Biochemist: The target is UPF0342 protein HPY66_3350, from Bacillota, and the binder is a nanobody, with both chains numbered sequentially.

Target sequence: MNPYDIAHQLARTLKDSPEYKEYRELKKVVDADEEKKKIVEDFRKKQYELQTMKAMGQDIGEGEMEKLHYLYNLASMDENIKSLIRAEQRLGQLLTDIYKIIGDALKPEEQI
Starting nanobody: EVQLVESGGGLVQAGGSLRLSCVASGITLSDNILAWYRQPPGNERDWVATIFFLLTFYADSVKGRFTVSRDNAKNTLYLQMNSLEPEDTATYYCWDPENQIWGQGTLVTVSS

Predicted starting complex, target first:
């Protein structure tokens, strides 16, 4: 069995996972409301910006943190938005765990 | 009753260390975002530190001296403050933006 066949099986398993199904259901609910959809998009954009700035070694200013806090506060006013953000986190963690399994298996044997 | 209660404040000499705790009751602290703010006497509340997923961010004035962390098993947010200066004198508050709740504050006084 070659790696591409197993990768396709993994992709099917991920699409059937509780994490992905919960994410999809919540995303449908949130995306049906344009105001809520925009809140989540603004939150995701800010999250990505901060992760990128941190990875590049850039200082994060007080203004950027206040904006992040505001977006979380706004998102918390709706239970569906709040649940969607948490569902995305859980799905992201599942994918991170899978990538770590692959990465650990492919590392050259060396001192720990 | 849902509340955040800070503790660990007090009088400390310049160069000293203090560890603040923020314990949540009636609610579970956010897994996603938690922050520390401080209000110097007669001044506005200023951002100090944020823990955002696995990332930590600090105001320039405390960077290198303060460390934010959390213990999910104890439902507690911490702020380790080292190399304290008189300018760090303030009431310190914890903030959970996702759950929209502030703590009551704990006073830190740093003498020269």
């Amino acid at each position: 069995m070659n790696p591409y066949d197993i990768a396709h099986q993994l992709a099917r398993t991920l699409k059937d996972s509780p994490e992905y199904k919960e994410y999809r259901e919540l995303k449908k609910v949130v995306d049906a409301d344009e105001e809520k959809k925009k809140i989540v998009e603004d939150f995701r954009k800010k999250q990505y910006e901060l992760q990128t700035m941190k990875a590049m070694g850039q200082d994060i200013g007080e203004g950027e943190m206040e904006k992040l806090h505001y977006l979380y506060n706004l998102a918390s006013m709706d239970e569906n938005i709040k649940s969607l953000i948490r569902a995305e986190q859980r799905l992201g963690q599942l994918l991170t765990d899978i990538y770590k399994i692959i990465g650990d298996a492919l590392k050259p044997e060396e001192q720990i | 009753e849902v509340q955040l209660v800070e503790s660990g404040g007090g009088l400390v000499q310049a160069g000293g260390s203090l560890r603040l705790s923020c314990v949540a009751s009636g609610i579970t602290l956010s897994d996603n975002i938690l922050a520390w703010y401080r209000q110097p006497p007669g001044n506005e509340r200023d951002w100090v530190a944020t823990i955002f997923f696995l990332l930590t961010f600090y105001a320039d004035s405390v960077k290198g001296r303060f460390t934010v962390s959390r213990d999910n098993a104890k439902n507690t947010l911490y702020l380790q403050m080292n190399s304290l200066e008189p300018e760090d004198t303030a009431t310190y508050y914890c903030w959970d933006p996702e759950n929209q709740i502030w703590g009551q504050g704990t006073l830190v006084t740093v003498s020269s």

Structural biologist: Every structure and every binding effect we discuss is computed, not measured.

Biochemist: Trial 1 changes the starting design, our first parent, with T50L and F52I in CDR2 and Q100F in CDR3. How does this trio look for binding?

Structural biologist: Poor; predicted binding deteriorates, and the parent stays. In the parent, Thr50 touches Met65 and hydrogen-bonds to His69, Phe52 lies against Gln47, Leu68 and Tyr72, and Gln100 meets Met77. The model finds no trustworthy placement for the variant, so there are no new contacts to compare. One inference is that Leu50, being nonpolar, cannot replace the hydrogen bond to His69, but the three edits can't be separated.

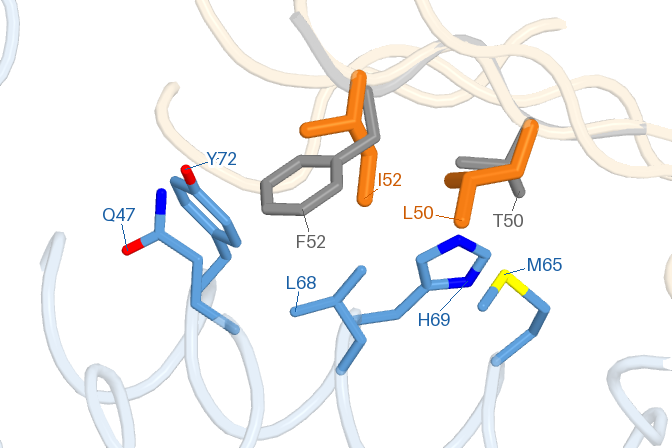
Trial 1: close-up of T50L and F52I, with the variant laid onto the earlier design's pose; old side chains are gray, new ones orange, and target residues Gln47, Met65, Leu68, His69 and Tyr72 blue. In every panel, a dashed line is a polar contact in that particular model; the description keeps to bonds found in a majority of the models.

Biochemist: Trial 2 combines I33V in CDR1, F57I in CDR2 and E98I in CDR3. What verdict would you give it for binding the target?

Structural biologist: Unfavourable; modelled binding goes down, so the starting design remains the parent. There, Ile33 touches Leu68, His69 and Tyr72, while Phe57 covers Lys54, Ile60 and Met65. Glu98 contacts Tyr72 and Lys82, forms a salt bridge with Arg86, and has a backbone hydrogen bond to Ser76. Again the variant has no reliable pose. Uncharged Ile98 would forfeit the salt bridge, which may contribute, though nothing isolates it.

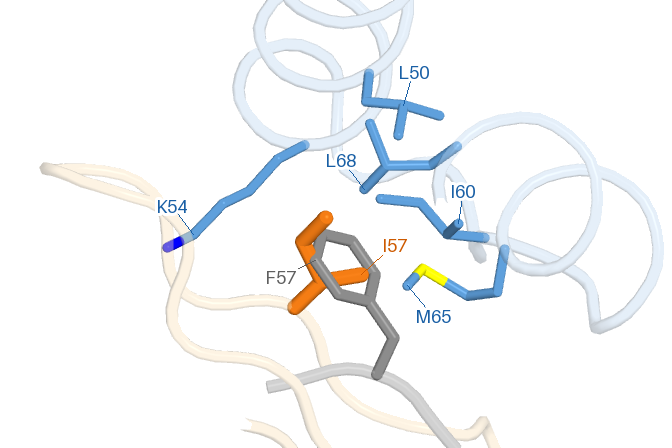
Trial 2: close-up of F57I with target residues Leu50, Lys54, Ile60, Met65 and Leu68.

Biochemist: Trial 3 is a single CDR2 edit, L55N. Is the L55N variant worth synthesizing if my goal is tighter binding?

Structural biologist: Yes, likely worth it: it is predicted to bind far better, and Asn55 is carried forward. Leu55 only rests against the target's Gln51; Asn55 keeps that contact and adds a hydrogen bond. My inference is that a polar side chain suits a polar glutamine better. The rest of the interface shifts too. Asp31 gains a salt bridge with Arg90 and touches Arg86, while Phe52 exchanges Leu68 for Gln89.

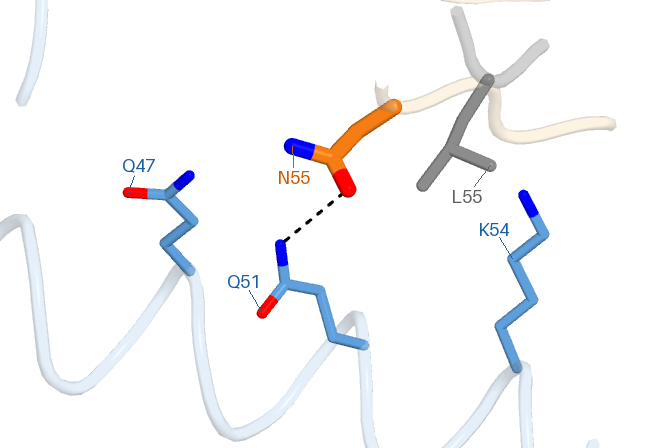
Trial 3: close-up of L55N with target residues Gln47, Gln51 and Lys54.

Biochemist: Trial 4 starts from that new parent and makes I33M in CDR1. How does I33M look for binding?

Structural biologist: Promising: predicted binding improves, and Met33 joins Asn55 in the parent. Ile33 touches Leu68 and Tyr72 in this parent; Met33 holds both and also reaches Phe43 and His69. The likely reason is that a longer nonpolar side chain covers more of this largely nonpolar patch. Nearby, Phe52 gives up Gln47 and picks up Tyr72.

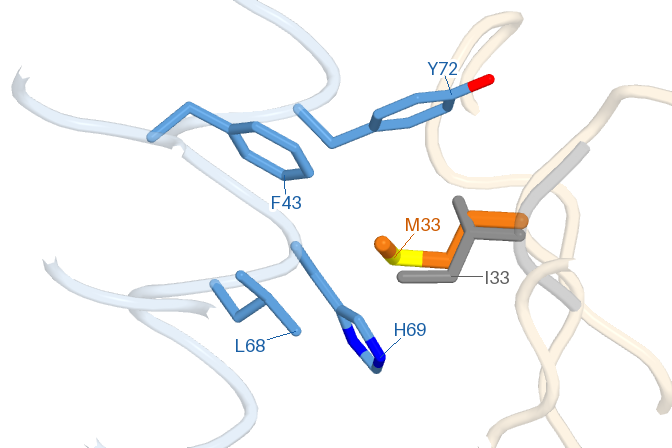
Trial 4: close-up of I33M with target residues Phe43, Leu68, His69 and Tyr72.

Biochemist: Trial 5 makes L29V in CDR1 with L54H and F57W in CDR2. What verdict would you give this set for binding the target?

Structural biologist: Favourable; modelled binding goes up, and all three edits carry forward. Position 29 has no lasting target contact before or after. His54 keeps Leu54's contact with Gln93 and adds a hydrogen bond to it. Trp57 keeps Phe57's contacts with Leu50, Lys54, Ile60 and Met65, gains Gln47 and Leu68, and loses Gln51. The larger aromatic surface plausibly helps, but the gain belongs to the set.

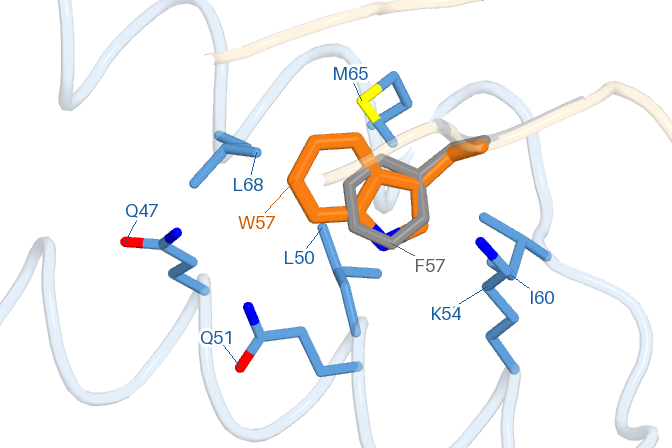
Trial 5: close-up of F57W with target residues Gln47, Leu50, Gln51, Lys54, Ile60, Met65 and Leu68.

Biochemist: Trial 6 is Q100E in CDR3. Is the Q100E variant worth synthesizing if my goal is tighter binding?

Structural biologist: Probably not; predicted binding looks about the same, and Gln100 stays in the parent. Both side chains rest against the target's Asn73. They are similar in size, and the new negative charge finds no charged partner among the listed contacts, which fits a flat result.

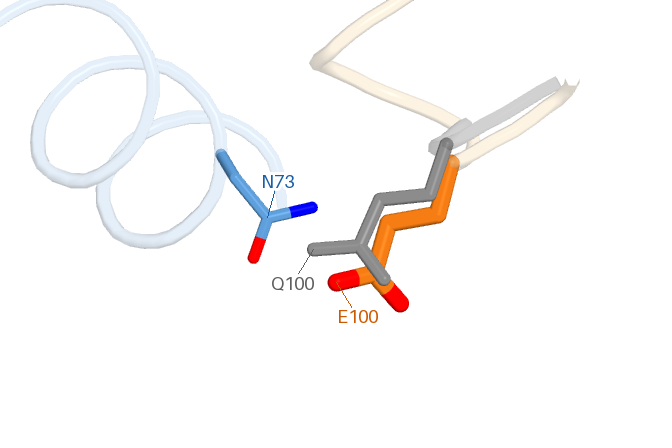
Trial 6: close-up of Q100E with target residue Asn73.

Biochemist: Trial 7 returns to position 50 in CDR2 with T50M alone. How does T50M look for binding?

Structural biologist: Very poor; predicted binding deteriorates sharply, and the edit is dropped. Thr50 touches Met65 and hydrogen-bonds to His69. Met50 keeps Met65 and gains Leu68 but loses the hydrogen bond, which its nonpolar side chain probably can't replace. Other contacts go as well: Asn32's hydrogen bond to Tyr72, Met33's contact with His69 and Trp47's with Glu62.

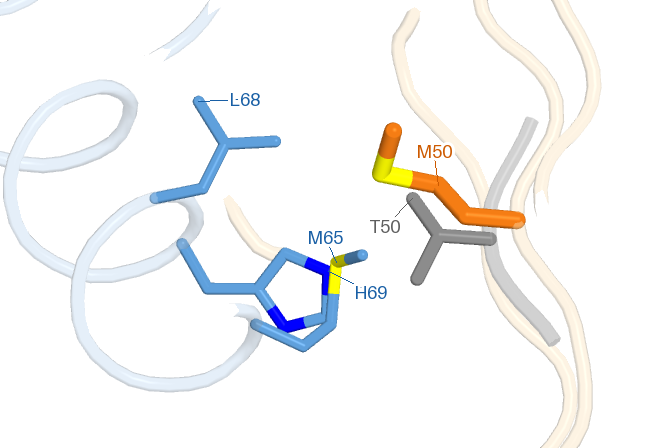
Trial 7: close-up of T50M with target residues Met65, Leu68 and His69.

Biochemist: Trial 8 pairs F52Y and H54R in CDR2 with E98K in CDR3. What verdict would you give it for binding the target?

Structural biologist: Strongly unfavourable; modelled binding goes far down, and the parent stands. Glu98 forms salt bridges with Lys82 and Arg86. Lys98 has neither, keeping only contacts with Tyr72 and Ser76 and the backbone hydrogen bond to Asn73. Arg54 gains a salt bridge with Asp97 but loses His54's hydrogen bond to Gln93. Tyr52 trades Ile85 for Gln47. Placing a positive charge near Lys82 and Arg86 is a plausible culprit, though the edits came together.

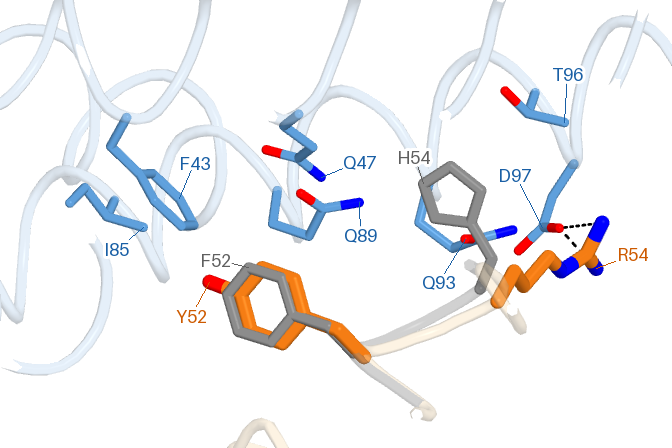
Trial 8: close-up of F52Y and H54R with target residues Phe43, Gln47, Ile85, Gln89, Gln93, Thr96 and Asp97.

Biochemist: Trial 9 makes A35I in CDR1, F53Y in CDR2 and P97S in CDR3. Is this variant worth synthesizing if my goal is tighter binding?

Structural biologist: No, it is predicted to bind worse, so none of it is kept. Locally, little is lost. Ile35 makes firmer contact with His69 than Ala35 does, and Tyr53 still meets Arg86 and Gln89. Ser97 replaces Pro97's contact with His69 by a hydrogen bond to that residue's backbone, and keeps its own backbone hydrogen bond to Asn73. Elsewhere, Asn32 loses its hydrogen bond to Tyr72, Tyr37 its contact with His69, and Glu98 its contact with Tyr72. The contacts don't show which edit is responsible.

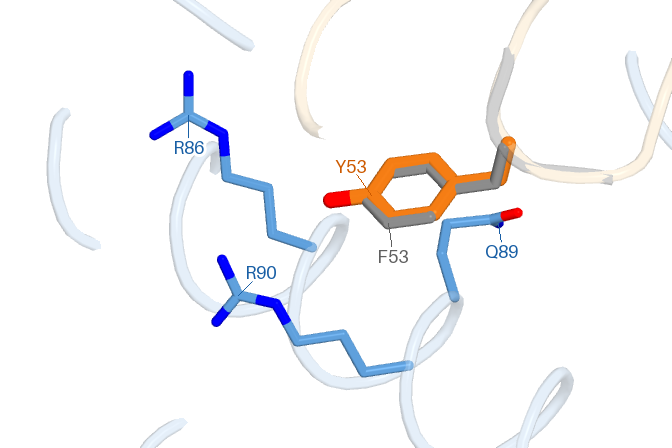
Trial 9: close-up of F53Y with target residues Arg86, Gln89 and Arg90.

Biochemist: Trial 10 makes T56D and W57F in CDR2 plus E98L in CDR3. How does that look for binding?

Structural biologist: Very poor; predicted binding deteriorates greatly, and the parent is unchanged. Asp56 actually gains a salt bridge with Lys54 while keeping the backbone hydrogen bond there. Phe57 loses Trp57's contacts with Gln47 and Leu68 but regains Gln51. Leu98 still touches Tyr72, Ser76 and Lys82, yet has no salt bridge with Lys82 or Arg86. The lost charge pairing may outweigh the new one, but the trial can't divide the blame.

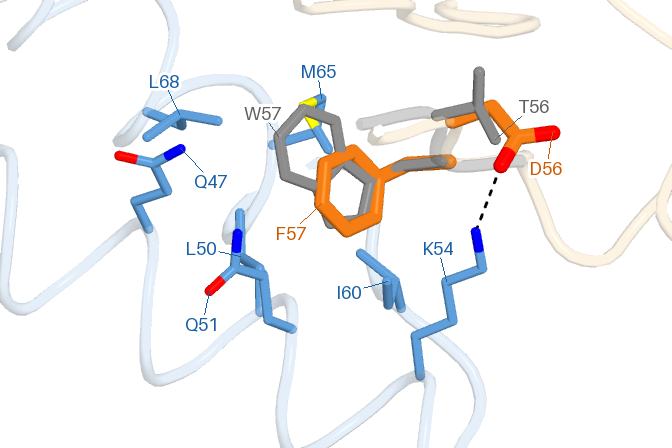
Trial 10: close-up of T56D and W57F with target residues Gln47, Leu50, Gln51, Lys54, Ile60, Met65 and Leu68.

Biochemist: Trial 11 puts an aromatic at position 50, T50F, alone. What verdict would you give T50F for binding the target?

Structural biologist: Strongly unfavourable; modelled binding goes far down, and Thr50 stays. Phe50 touches Met65, Leu68 and His69, more residues than Thr50 does, but the hydrogen bond to His69 is gone. The inference is that added nonpolar contact doesn't make up for that lost polar one. Asn32's hydrogen bond to Tyr72 and Trp47's backbone hydrogen bond to Glu62 also disappear.

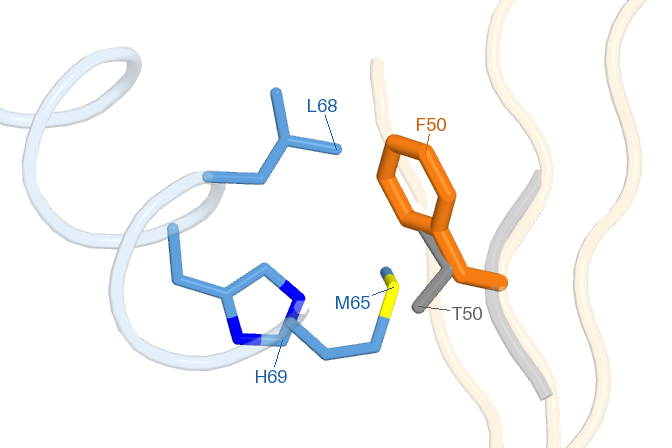
Trial 11: close-up of T50F with target residues Met65, Leu68 and His69.

Biochemist: Trial 12 makes D31F and N32L in CDR1 with F52Y in CDR2. Is this variant worth synthesizing if my goal is tighter binding?

Structural biologist: No, it probably binds worse by prediction, and the parent holds. Asp31 has a salt bridge with Arg90 and contacts Arg86; Phe31 moves to Gln89 and Gln93. Leu32 only grazes Tyr72, where Asn32 has a hydrogen bond. Tyr52 gains a hydrogen bond to Gln89 but loses Ile85. Swapping charged and polar side chains for nonpolar ones probably costs the CDR1 pairings, though the share of each edit is unknown.

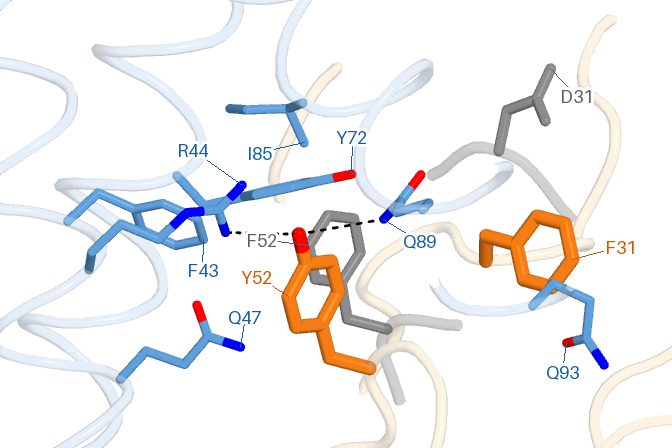
Trial 12: close-up of D31F and F52Y with target residues Phe43, Arg44, Gln47, Tyr72, Ile85, Gln89 and Gln93.

Biochemist: Trial 13 tests position 98 in CDR3 by itself, with E98W. How does E98W look for binding?

Structural biologist: Very poor; predicted binding deteriorates by a wide margin, and Glu98 remains. Trp98 keeps Tyr72, Ser76, Lys82 and the backbone hydrogen bond to Asn73, and even adds Ala75. What it lacks is the pair of salt bridges with Lys82 and Arg86, since a neutral side chain can't form them. That is the likeliest reason, although Asn32 also loses its hydrogen bond to Tyr72.

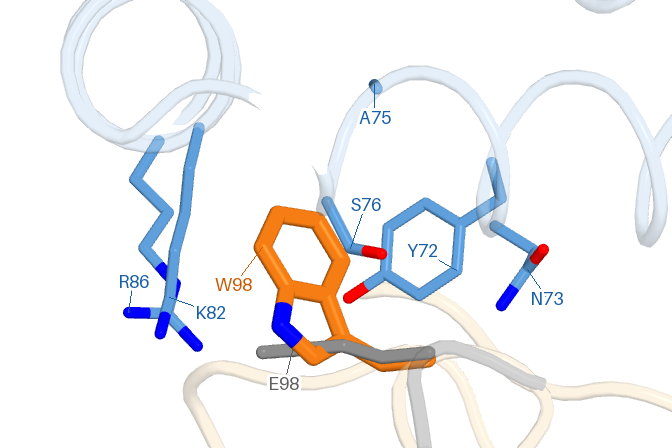
Trial 13: close-up of E98W with target residues Tyr72, Asn73, Ala75, Ser76, Lys82 and Arg86.

Biochemist: Trial 14 makes three CDR2 edits: T50S, F52L and H54V. What verdict would you give them for binding the target?

Structural biologist: Unfavourable; modelled binding goes down, and the parent is kept. Ser50 preserves both the Met65 contact and the hydrogen bond to His69. Leu52 keeps Phe43 and Tyr72 but loses Ile85 and Gln89. Val54 merely brushes Gln89 and Gln93, without His54's hydrogen bond. The smaller, nonpolar replacements at 52 and 54 probably hurt, but they aren't tested separately here.

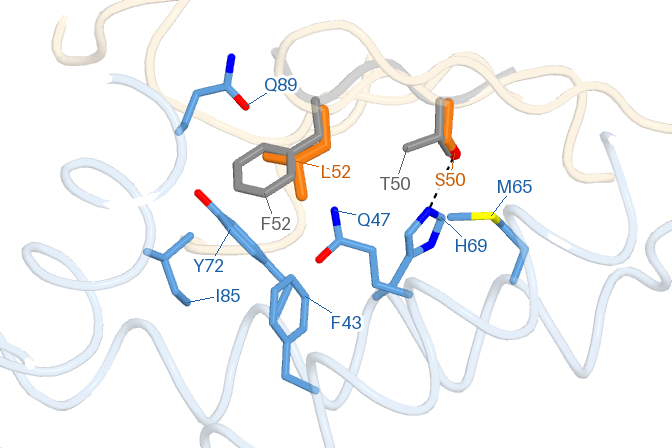
Trial 14: close-up of T50S and F52L with target residues Phe43, Gln47, Met65, His69, Tyr72, Ile85 and Gln89.

Biochemist: Trial 15 makes M33G in CDR1 with T50D and T56N in CDR2. Is this variant worth synthesizing if my goal is tighter binding?

Structural biologist: No, it is predicted to bind far worse, and the parent survives. Met33 covers Phe43, Leu68, His69 and Tyr72, whereas Gly33 scarcely meets Tyr72. Asp50 retains Thr50's listed contacts with Met65 and His69. Asn56 keeps the backbone hydrogen bond to Lys54 but loses the side-chain one. Removing the side chain at 33 is the most visible loss, though not a proven cause.

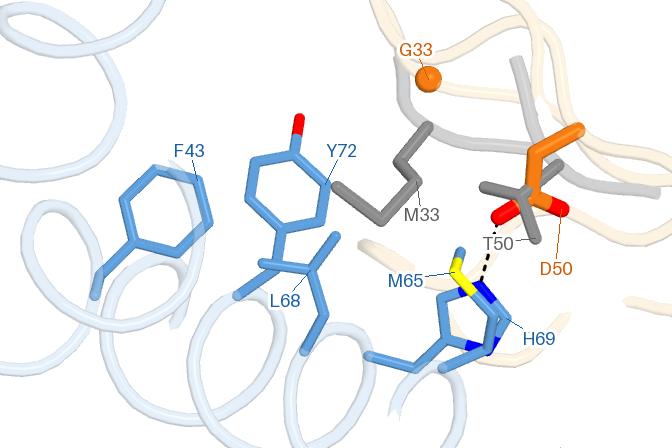
Trial 15: close-up of M33G and T50D with target residues Phe43, Met65, Leu68, His69 and Tyr72.

Biochemist: Trial 16 isolates F52I in CDR2. How does F52I look for binding?

Structural biologist: Poor; predicted binding deteriorates, and Phe52 stays. Phe52 spans Phe43, Tyr72, Ile85 and Gln89, while Ile52 holds only Tyr72. The smaller, non-aromatic side chain probably covers too little of this patch. Hydrogen bonds from Asn32 to Tyr72 and from the side chain of Thr56 to Lys54 also vanish, while Trp57 gains one to the backbone of Leu50.

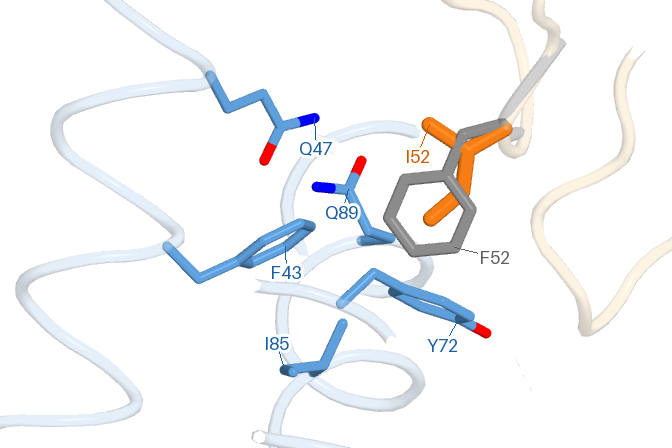
Trial 16: close-up of F52I with target residues Phe43, Gln47, Tyr72, Ile85 and Gln89.

Biochemist: Trial 17 is T56E in CDR2, alone. What verdict would you give T56E for binding the target?

Structural biologist: Neutral; modelled binding is about flat, so Thr56 remains. The backbone hydrogen bond to Lys54 persists, while the side-chain one is lost. Glu56 carries a charge opposite to that of Lys54, yet no salt bridge appears. The inference is that this side-chain hydrogen bond matters little.

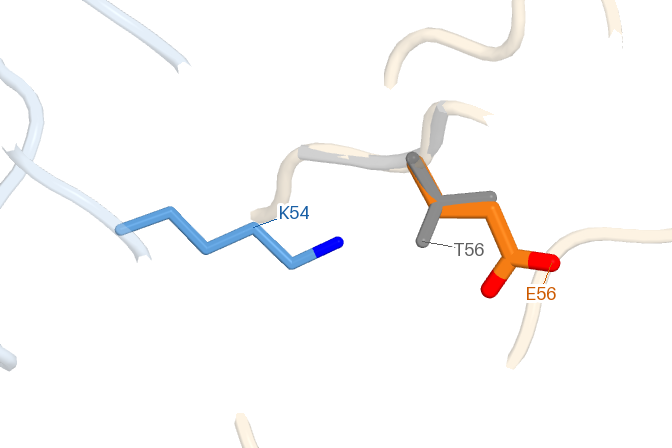
Trial 17: close-up of T56E with target residue Lys54.

Biochemist: Trial 18 makes A35H in CDR1 with F52H and F53W in CDR2. Is this variant worth synthesizing if my goal is tighter binding?

Structural biologist: No, it is predicted to bind far worse, and the parent is retained. His52 gains hydrogen bonds to Gln47 and Gln89 but loses Tyr72 and Ile85. Trp53 keeps Gln89 and drops Arg86, and His35 grazes His69 much as Ala35 does. More polar character at 52 may suit its nonpolar neighbours poorly, but the edits are confounded. Met33 also loses His69, and Asn32 its hydrogen bond to Tyr72.

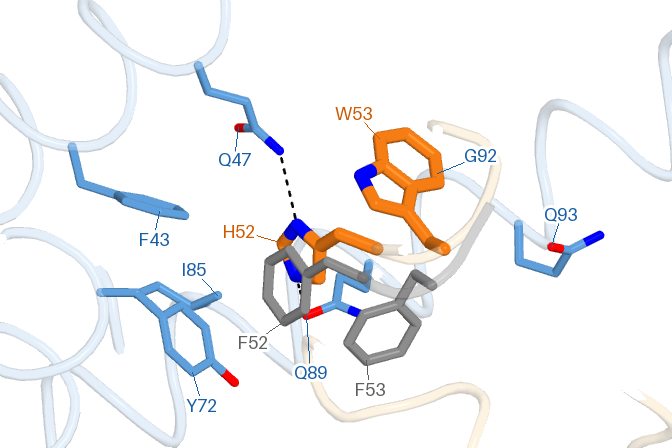
Trial 18: close-up of F52H and F53W with target residues Phe43, Gln47, Tyr72, Ile85, Gln89, Gly92 and Gln93.

Biochemist: That is the last trial. Which design stands as the overall best?

Structural biologist: The parent from trial 5, carrying L29V, I33M, L54H, L55N and F57W. It is predicted to bind far better than the starting design.

Final nanobody: EVQLVESGGGLVQAGGSLRLSCVASGITVSDNMLAWYRQPPGNERDWVATIFFHNTWYADSVKGRFTVSRDNAKNTLYLQMNSLEPEDTATYYCWDPENQIWGQGTLVTVSS

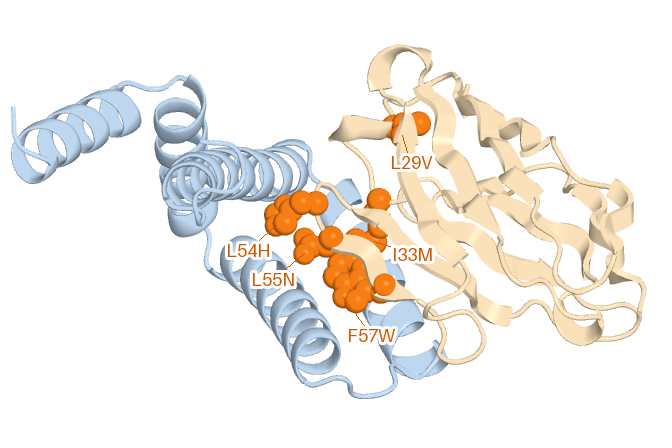
The whole final complex, with the target pale blue, the binder pale orange, and the side chains that differ from the start as orange spheres.

Biochemist: So what does this target want from a binder?

Structural biologist: The predictions favor a nonpolar core edged with polar and charged partners. At 33, a long nonpolar side chain is favored: methionine beats isoleucine in a clean comparison. At 52, keep phenylalanine; isoleucine alone does worse, and tyrosine, leucine and histidine appear only in losing combinations. At 57, tryptophan looks useful, but it was never tested alone.

Around that core, Asn55 has the clearest support, matching Gln51. Thr50 should stay: methionine and phenylalanine each do far worse alone, and both lose the hydrogen bond to His69. Serine and aspartate keep that bond but appear only in losing sets, so they remain unresolved. Glu98 should keep its negative charge facing Lys82 and Arg86; tryptophan alone is far worse, and the sets with isoleucine, lysine or leucine also lose. Asp31, facing Arg86 and Arg90, and His54, facing Gln93, look worth keeping, on weaker evidence.

Positions 56 and 100 have some freedom, since glutamate is neutral at either. What to avoid is trading a matched polar or charged contact for sheer bulk, or shrinking the side chains at 33 and 52. Asp46 near Glu62 and Asp60 near Asp59 place like charges close together; no trial tests them, so they are open questions.